Reading an antibody interface on a DUF2283 protein

The starting design is an antibody Fv that lies across the strands and neighbouring loops of its target, a DUF2283 domain-containing protein from Actinomycetes. All structures and binding outcomes here are computed, and none comes from an experiment.

Target: MRTTFDAEADAVYMAPVPEIAPGRSARNEVVETSGGTVVFDFDQAGMLLGVEVLGATNLLSGAFLAGAERIDQQ

Starting design: VH: QVQLQQSGAELVRPGTSVKMSCKAAGYGSKRFYMGWIKQRPGHGLEWIGDIYLEDGDTNYNEKFKVKATLTADTSSVTAYMQLSSLTSEDSAIYYCTRTRYGISLYWGQGTLVTVSA VL: DIVMTQSPSSLAMSVGQKVTLSCKSSQSVRDGDQTANYLAWYQQKPGQSPKMLVYFAKHRLSGVPDRFIGSGSGTDFTLTISSVQAEDLADYFCQQALTLPLTFGAGTKLELK

Co-folded model of the target and the binder:
């Protein structure tokens, strides 16, 4: 599983590491909370591509975020 | 810092073509759409289309399907837009955007295109 | 295509006043399971690129002041600025993200008296 953190957007993305290239997002299921939003991405076959957490600093612990791969830094 | 870095302003003649670029600097993923948006005074914002950086798949607004061609260089995480058969109506600021769920969290600084005889 | 209609087209306000901007869509921008409204609000200050303020109708992007309040559902949406500040001088655009082509409202220009 690859977990990335974009701190500028306050977004975490969690995706399985597939043996086969993942399909394209075809459908989203959105769960709204008072602290942020969780989005489930599915392909045309209904397979879960990944999960995004918007408002990540409100919904995820600091320890979890510290372990995520930062994608907003060079 | 995630930055969308667009190519510089263009002053071009009617009937020619122009190609502009947008590079996603500082971003560690290619699994996103790069969108393109036209802004003219009095016409607001118009979505031209987008391109998926990982595989080059495109979606076009039918209004721009003949005018614009979207391409990408996956290795450099750079999207390109070519505008053909330029007229004065193509004079605008063109933004690239990184889109997620159809919404644009990051915007480039814009590329001004001026079409002048 | 979903048509986005914003009103008013322009508005002049004094610092500290409450501002309400309207955005109406020609079709519902709520998904078929009615979990979210695919509507965003952007601010564009003079000479700058647009910046997102609100996503999914009501969620402020990190760093956006809490005076910006998105609300509404289905076809009728508002952006409220509870106490306008000088730096809020800008154009404000709504955008639907439910269907392609993505479409924007024509914008509301906020000016200060």
């Amino acid at each position: 599983m690859r977990t990335t953190f974009d701190a500028e957007a306050d977004a975490v993305y969690m995706a399985p590491v597939p043996e086969i290239a993942p399909g394209r997002s075809a459908r989203n299921e959105v769960v709204e909370t008072s602290g942020g939003t969780v989005v489930f991405d599915f392909d045309q076959a209904g397979m879960l591509l990944g999960v995004e957490v918007l408002g990540a600093t409100n919904l995820l612990s600091g320890a979890f975020l510290a372990g995520a791969e930062r994608i907003d830094q060079q | 810092q995630v930055q969308l870095q667009q190519s510089g302003a263009e002053l071009v003649r009617p009937g020619t073509s122009v190609k502009m670029s947008c590079k996603a600097a500082g971003y560690g993923s290619k699994r996103f759409y790069m969108g393109w948006i036209k802004q003219r005074p009095g016409h607001g914002l118009e979505w031209i289309g987008d391109i998926y950086l990982e595989d080059g798949d495109t979606n076009y607004n039918e209004k721009f399907k003949v005018k614009a061609t979207l391409t990408a260089d996956t290795s450099s995480v750079t999207a390109y837009m070519q505008l053909s058969s330029l007229t004065s109506e193509d004079s605008a600021i063109y933004y690239c955007t990184r889109t997620r769920y159809g919404i644009s969290l990051y915007w480039g600084q814009g590329t001004l295109v001026t079409v002048s005889a | 295509d979903i048509v986005m209609t914003q009103s008013p087209s322009s508005l002049a306000m004094s610092v500290g006043q409450k501002v309400t901007l309207s955005c109406k869509s020609s079709q519902s921008v709520r998904d078929g399971d009615q979990t979210a409204n695919y509507l965003a609000w952007y601010q564009q200050k003079p000479g700058q690129s647009p910046k997102m303020l609100v996503y999914f109708a009501k969620h402020r992007l990190s760093g956006v002041p809490d005076r910006f309040i998105g609300s509404g559902s289905g076809t009728d949406f508002t952006l409220t600025i509870s106490s306008v500040q000088a730096e809020d001088l800008a154009d404000y655009f709504c955008q639907q993200a439910l269907t392609l082509p993505l479409t924007f409202g024509a914008g509301t220009k906020l000016e200060l008296k």

Numbering runs sequentially along each chain. Binder residues are marked heavy or light, and unmarked residues are the target's. Heavy CDR-H3 meets Asp6 and Glu52, CDR-H2 meets Arg24, and CDR-H1 reaches Ile71. The light chain covers Val30, Glu32, Thr37 and Leu54. Each candidate is built on the incumbent, the best design so far, and compared with it.

What does light p.Asp33Ser/p.Tyr55Arg do, when the aspartate has no lasting contact and the framework tyrosine rests on Leu54? The candidate is a poorer predicted binder. It has no reliable pose, but trading a ring for a charge beside leucine may be costly.

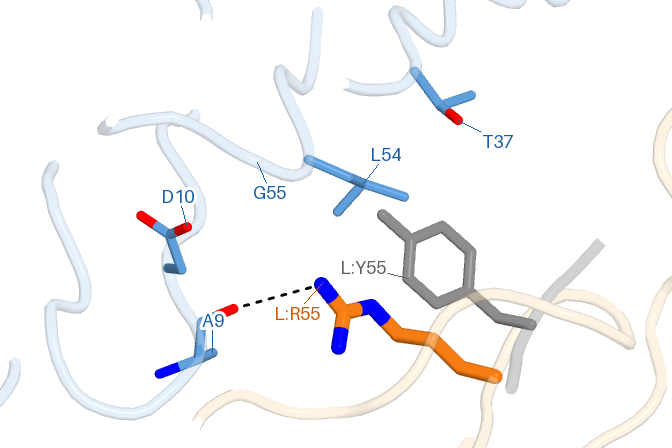
Light p.Tyr55Arg near Leu54 and Gly55, with the old side chain gray, the new one orange and target residues blue. Only one of the repeated predictions is pictured each time, with dashes for its possible hydrogen bonds; only those that persist from model to model count as bonds in the text.

How does light p.Asp31Gly/p.Phe56Trp fare? The CDR-L1 aspartate grazes Asn28, and the CDR-L2 phenylalanine sits against Val30, Thr37 and Leu54. The pair is predicted to be damaging. Its placement is uncertain, though tryptophan may fit that patch less well.

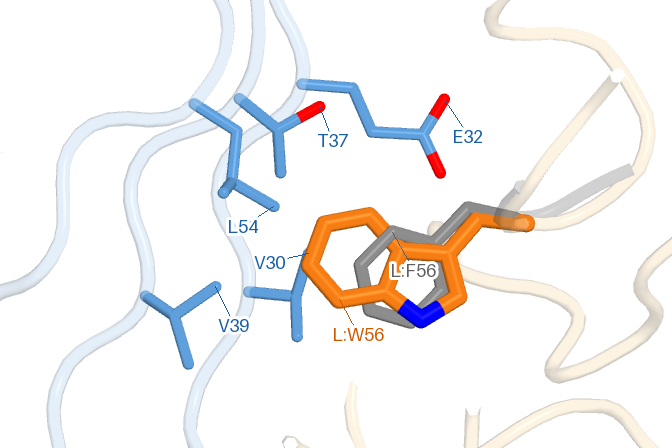
Light p.Phe56Trp, overlaid on the earlier pose near Val30, Thr37 and Leu54.

What follows from heavy p.Gly26Asp/p.Arg100Gly/p.Tyr101Phe with light p.Asp31Ser? The glycine skims Ile71 through Gln74, and the aspartate skims Asn28. The arginine salt-bridges Glu52, while the tyrosine hydrogen-bonds to it and contacts Asn28 and Val39. This candidate scores below the incumbent. No dependable pose emerges; removing the groups that bond to Glu52 is a plausible cause.

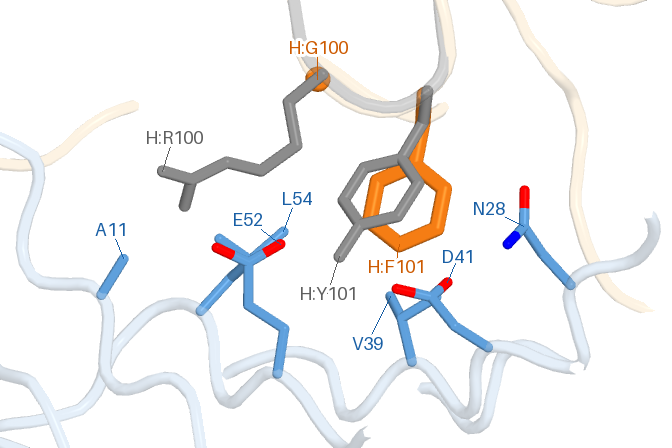
Heavy p.Arg100Gly/p.Tyr101Phe, overlaid on the earlier pose near Val39 and Glu52.

What about heavy p.Tyr27Arg/p.Arg31Leu/p.Tyr106His with light p.Phe56Ile? Heavy Tyr27 leans on Ile71, heavy Arg31 brushes Pro22, and heavy Tyr106 bonds to Asp6 and the Ala9 backbone while covering Glu8 and Ala9. Light Phe56 lies on the Val30 patch. The result is a poorer predicted binder with no settled pose, perhaps because several well-placed rings change together.

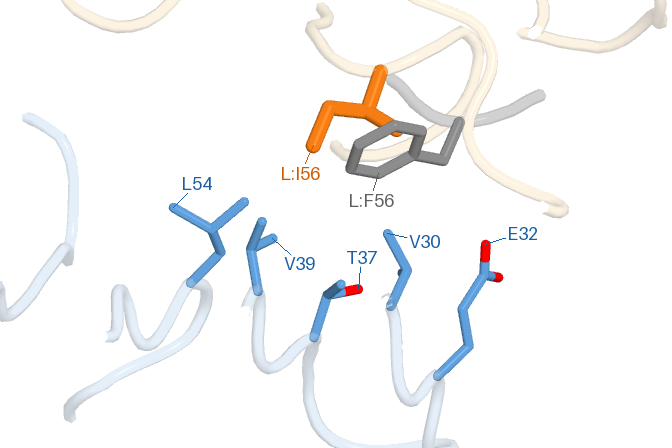
Light p.Phe56Ile beside Val30, Thr37 and Leu54.

How does heavy p.Gly26Leu/p.Tyr52Asp with light p.Lys58Trp compare? The old residues only graze the target, at its Ile71 to Gln74 tail, Arg24 and Glu32 respectively. The set is predicted to be damaging. No pose is trustworthy, and those faint contacts do not explain the loss.

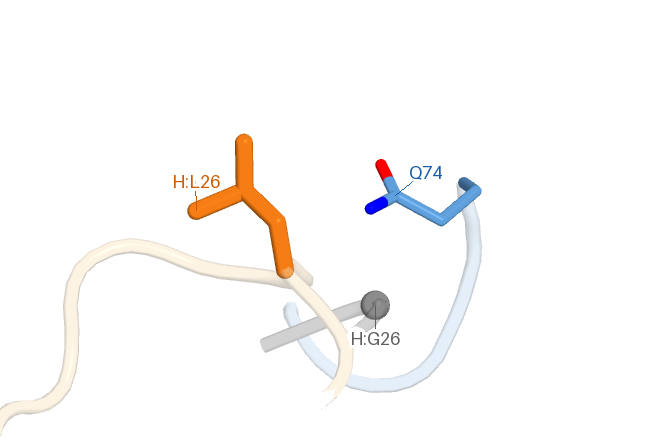
Heavy p.Gly26Leu, overlaid on the earlier pose near Gln74.

What happens with heavy p.Arg98Glu/p.Tyr101Ile and light p.Asp33Gly? The arginine pairs with Asp6, the tyrosine spans Asn28, Val39 and Glu52, and the aspartate holds no stable contact. The candidate scores below the incumbent. Its pose is unresolved, but glutamate could repel Asp6, and isoleucine has no hydroxyl for Glu52.

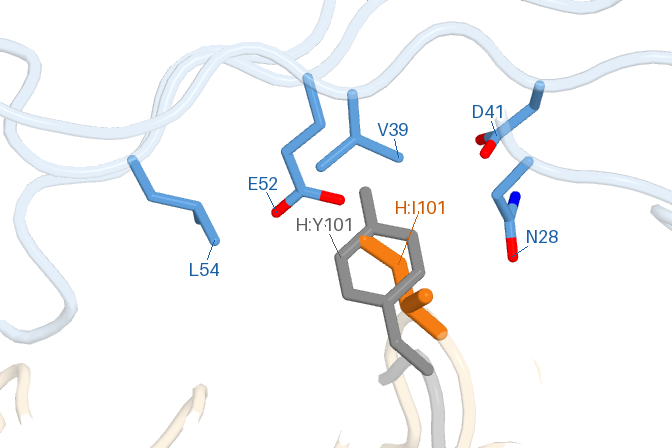
Heavy p.Tyr101Ile near Asn28, Val39 and Glu52.

Where does heavy p.Ser29Leu/p.Leu105Ser with light p.Asp31Lys/p.Leu61Phe lead? The serine has no steady partner, both leucines brush Ala9, and the aspartate brushes Asn28. This is a far better predicted binder and becomes the incumbent. Heavy Leu29 meets Ile71, light Lys31 bonds to the Asn28 backbone, and light Phe61 covers Ala9, which heavy Ser105 leaves. Heavy Tyr33 and heavy Tyr52 gain bonds to the Ser25 backbone, although heavy Arg98 loses Asp6. Added packing and a positive charge facing an acidic target may help, but no substitution can be credited alone.

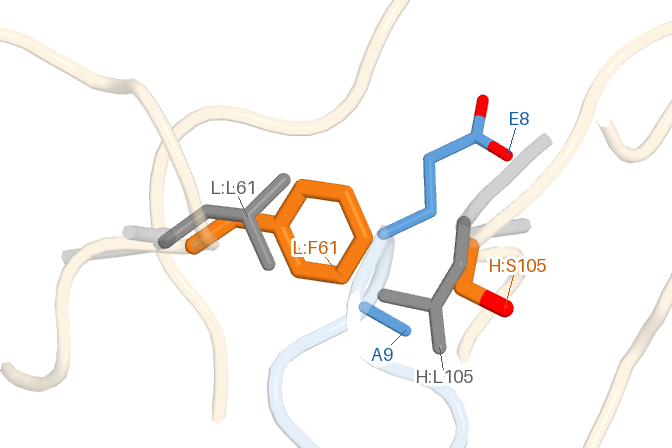
Light p.Leu61Phe and heavy p.Leu105Ser beside Glu8 and Ala9.

What comes of heavy p.Tyr27Arg with light p.Tyr38Trp/p.Ser62Gly? The heavy tyrosine rests on Ile71, the light tyrosine bonds to Asn28 and contacts Val30, and the serine bonds to the Glu8 backbone beside Ala9. Together they are predicted to be damaging. Heavy Arg27 keeps Ile71 and adds bonds to Arg2 and the Gln73 backbone. Light Trp38 still packs, but both light positions lose their hydrogen bonds, which may outweigh those gains.

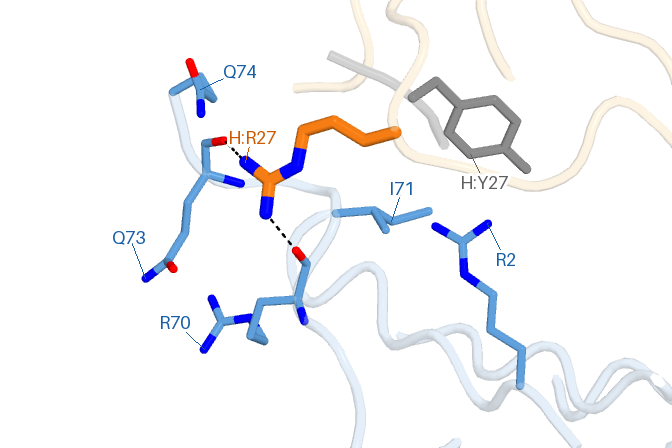
Heavy p.Tyr27Arg near Arg2, Ile71 and Gln73, with the old binder overlaid on the new pose.

How does heavy p.Gly28Ser/p.Arg31His/p.Tyr106Arg perform? The glycine skims Arg2 and Ile71, the arginine lies on Pro22, and the tyrosine bonds to Asp6 while covering Glu8 and Ala9. It is a poorer predicted binder. Heavy Ser28 grazes Ile71, heavy His31 keeps Pro22, and heavy Arg106 salt-bridges Asp6. That charge pair may not repay the lost ring packing.

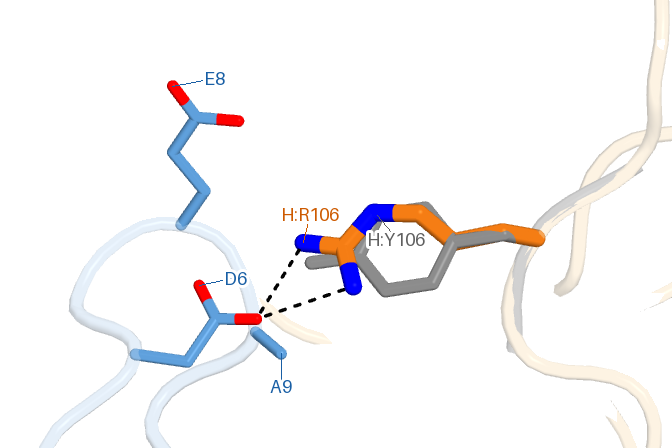
Heavy p.Tyr106Arg beside Asp6, Glu8 and Ala9.

What is the effect of heavy p.Tyr27Phe/p.Arg98Asn/p.Tyr106Ile? The first tyrosine contacts Ile71, the arginine now just reaches Glu52, and the second tyrosine holds Asp6, Glu8 and Ala9. The candidate scores far below the incumbent and cannot be placed with confidence. Isoleucine's inability to bond with Asp6 may contribute.

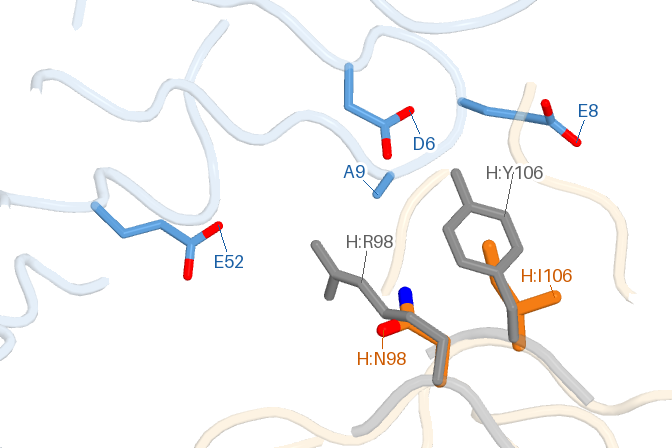
Heavy p.Arg98Asn/p.Tyr106Ile, overlaid on the earlier pose near Asp6 and Glu52.

What does heavy p.Arg31Lys/p.Tyr33Ser/p.Arg98Glu bring? The arginines respectively lie on Pro22 and graze Glu52, while the tyrosine covers Ser25 and bonds to its backbone. The combination is predicted to be severely damaging. The pose shifts, heavy Lys31 only skims Glu19, and the other new residues find no lasting partner. Losing the Ser25 contact and adding acid near an acidic surface are both possible causes.

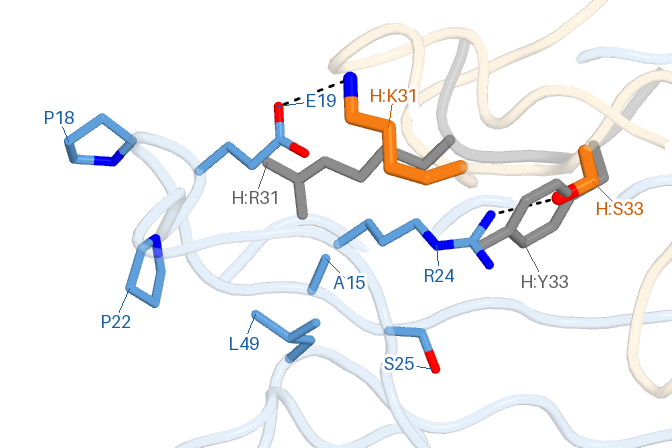
Heavy p.Arg31Lys/p.Tyr33Ser near Glu19, Pro22 and Ser25.

What about heavy p.Asp55Ile/p.Asp57Gly, where both CDR-H2 aspartates lie against Arg24 and salt-bridge it? The pair is predicted to be advantageous and is carried forward. Heavy Ile55 settles against Gly23 and Arg24, while heavy Gly57 hardly reaches the arginine. Elsewhere, heavy Leu29 gains Arg2 and Tyr13, and heavy Arg31 bonds to the Leu49 backbone. Exposed salt bridges often yield little because water competes for the charges, so nonpolar packing may serve better here.

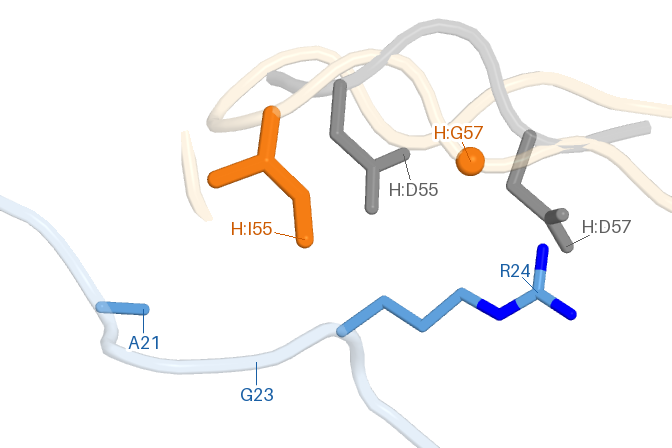
Heavy p.Asp55Ile/p.Asp57Gly beside Gly23 and Arg24.

How does heavy p.Gly26Thr/p.Leu29Ile/p.Ile55Val with light p.Gln34Lys fare? The glycine grazes Ile71 and Gln74, the leucine contacts Arg2 and Tyr13, the isoleucine covers Gly23 and Arg24, and the glutamine bonds to Glu29. It is a much poorer predicted binder. Heavy Thr26 has no stable contact, and heavy Ile29 moves to Ile71. Heavy Val55 only brushes its loop and light Lys34 leaves Glu29, suggesting that the fit loosens at both sites.

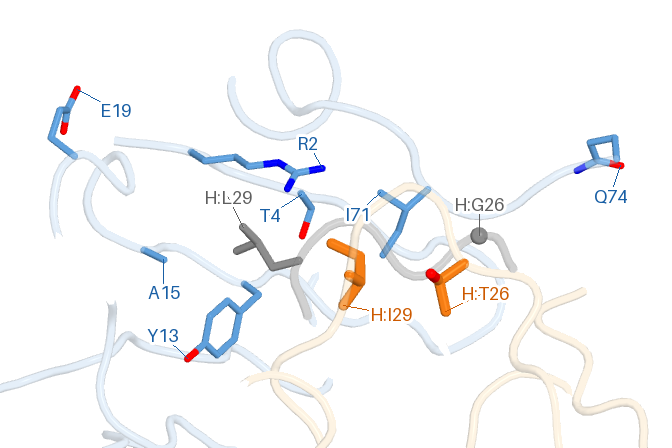
Heavy p.Gly26Thr/p.Leu29Ile near Arg2, Tyr13 and Ile71.

What follows from heavy p.Gly26Leu/p.Tyr33Asp with light p.Phe56Tyr? The glycine skims the target's tail, the tyrosine holds Ser25, and the phenylalanine now lies on Val30 and Val39. This scores far below the incumbent, with no credible pose. Losing the ring at Ser25 or bringing a hydroxyl among valines could be responsible.

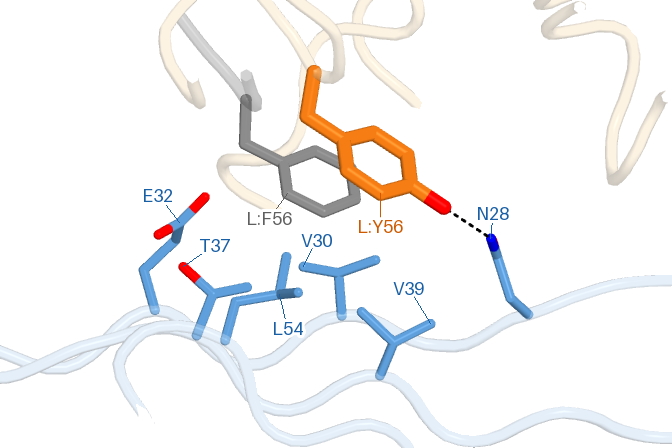
Light p.Phe56Tyr near Val30, Val39 and Leu54.

What happens with heavy p.Leu29Phe and light p.Gln34Glu/p.Leu100Tyr? The heavy leucine contacts Arg2 and Tyr13, the glutamine bonds to Glu29, and the CDR-L3 leucine has no regular partner. The set is predicted to be strongly damaging. Neither new ring engages the target, and heavy Tyr106 loses its Asp6 bond. Light Glu34 bonds to the Val30 backbone but sits close to Glu29, where like charges probably repel.

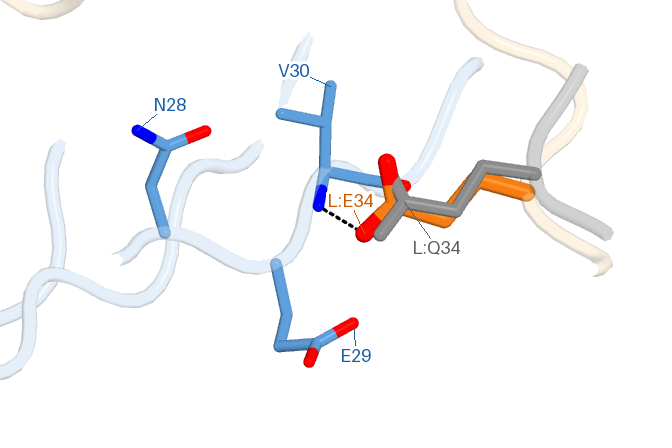
Light p.Gln34Glu beside Glu29 and Val30.

How does heavy p.Ile55Thr/p.Arg100Trp with light p.Tyr38Asn compare? The isoleucine covers Gly23 and Arg24, the arginine contacts Tyr13 and pairs with Glu52, and the tyrosine holds Asn28 and Val30. The candidate is a far poorer predicted binder. Its pose is undetermined, but losing the countercharge to Glu52 and shrinking the other side chains may all matter.

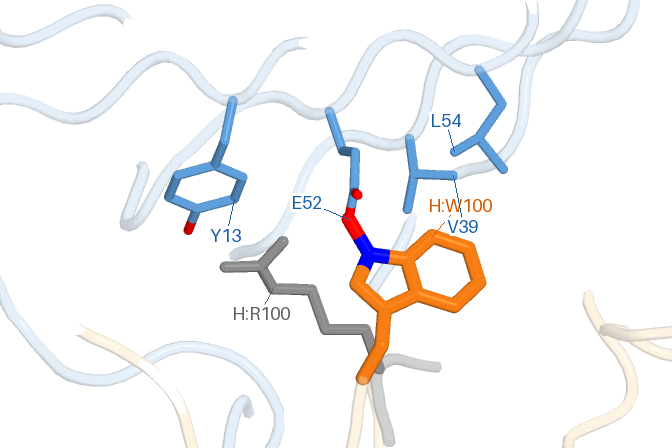
Heavy p.Arg100Trp near Tyr13 and Glu52.

Where does heavy p.Leu29Ser/p.Asn59His/p.Arg100Lys lead? The leucine rests on Arg2 and Tyr13, the asparagine grazes Arg24, and the arginine contacts Tyr13 and salt-bridges Glu52. It scores above the incumbent and replaces it. Heavy His59 hydrogen-bonds to Arg24, and heavy Lys100 keeps the salt bridge while packing against Glu52. The restored heavy Ser29 only skims Ile71, and heavy Val2 regains Glu8 and Asp72. Keeping the charge while adding a bond may explain the gain, and leucine at heavy 29 appears dispensable.

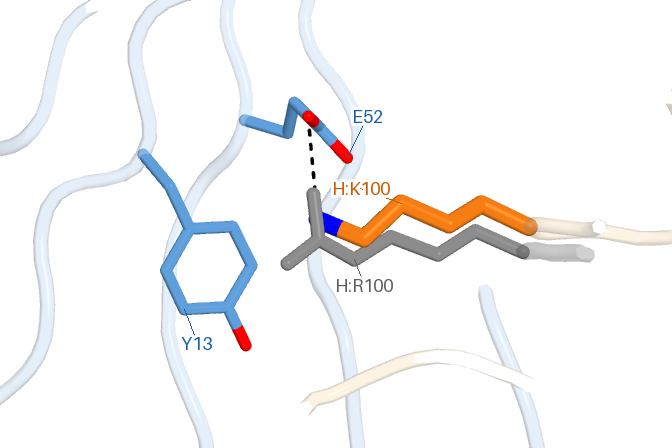
Heavy p.Arg100Lys beside Tyr13 and Glu52.

What comes of heavy p.Tyr27Gly/p.Tyr52Asp/p.Tyr101Lys with light p.Ser62Tyr? In order, the tyrosines contact Ile71; Arg24 and Ser25; and Asn28, Val39, Asp41 and Glu52. The serine bonds to the Glu8 backbone. The changes are predicted to be heavily damaging. No convincing pose remains, possibly because so much aromatic packing is removed.

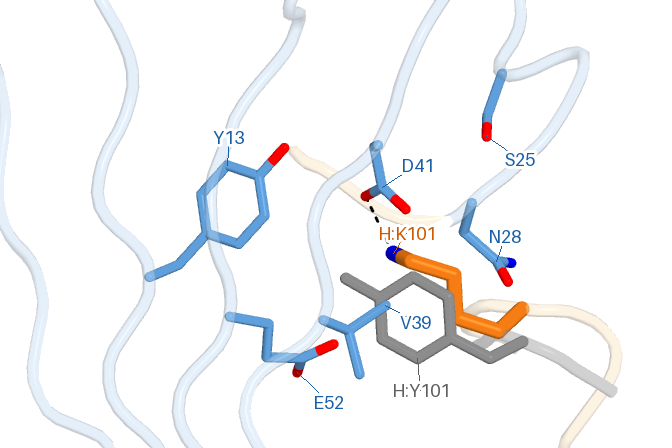
Heavy p.Tyr101Lys near Asn28, Val39, Asp41 and Glu52.

The best design overall carries heavy p.Asp55Ile/p.Asp57Gly/p.Asn59His/p.Arg100Lys/p.Leu105Ser and light p.Asp31Lys/p.Leu61Phe. It is a far better predicted binder than the start, and its interface is modelled with confidence.

Final design: VH: QVQLQQSGAELVRPGTSVKMSCKAAGYGSKRFYMGWIKQRPGHGLEWIGDIYLEIGGTHYNEKFKVKATLTADTSSVTAYMQLSSLTSEDSAIYYCTRTKYGISSYWGQGTLVTVSA VL: DIVMTQSPSSLAMSVGQKVTLSCKSSQSVRKGDQTANYLAWYQQKPGQSPKMLVYFAKHRFSGVPDRFIGSGSGTDFTLTISSVQAEDLADYFCQQALTLPLTFGAGTKLELK

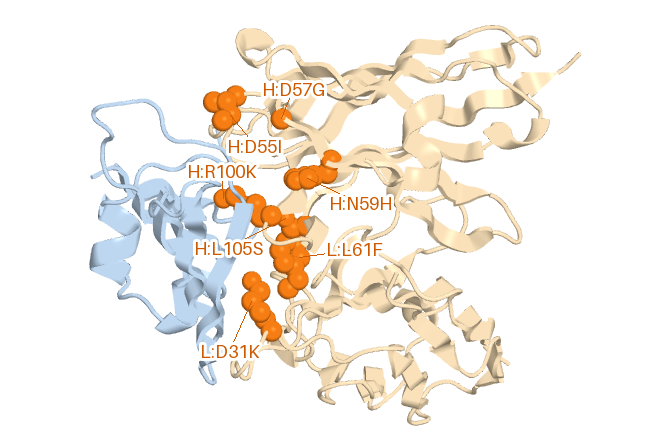
The final complex, with the target pale blue, the binder pale orange and side chains that differ from the start as orange spheres.

Because substitutions come in groups, the preferences at single positions are inferences. At the target's acidic residues, the predictions favor a positive charge at heavy 98 for Asp6 and at heavy 100 for Glu52, flanked by tyrosines at heavy 101 and 106 that both pack and hydrogen-bond. Around Gly23 to Ser25, they favor tyrosines at heavy 33 and 52, isoleucine at heavy 55 with glycine at heavy 57, and histidine at heavy 59. Heavy Tyr27 and heavy Gly28 suit Ile71.

On the other chain, they favor light Tyr55 and light Phe56 over the patch formed by Val30, Thr37 and Leu54, and light Phe61 and light Ser62 at Glu8 and Ala9. Light Lys31, light Gln34 and light Tyr38 supply hydrogen bonds along Asn28 and Glu29. The predictions disfavor placing acids beside the target's acids, enlarging heavy Gly26, and replacing the contacting aromatic side chains, even with other rings.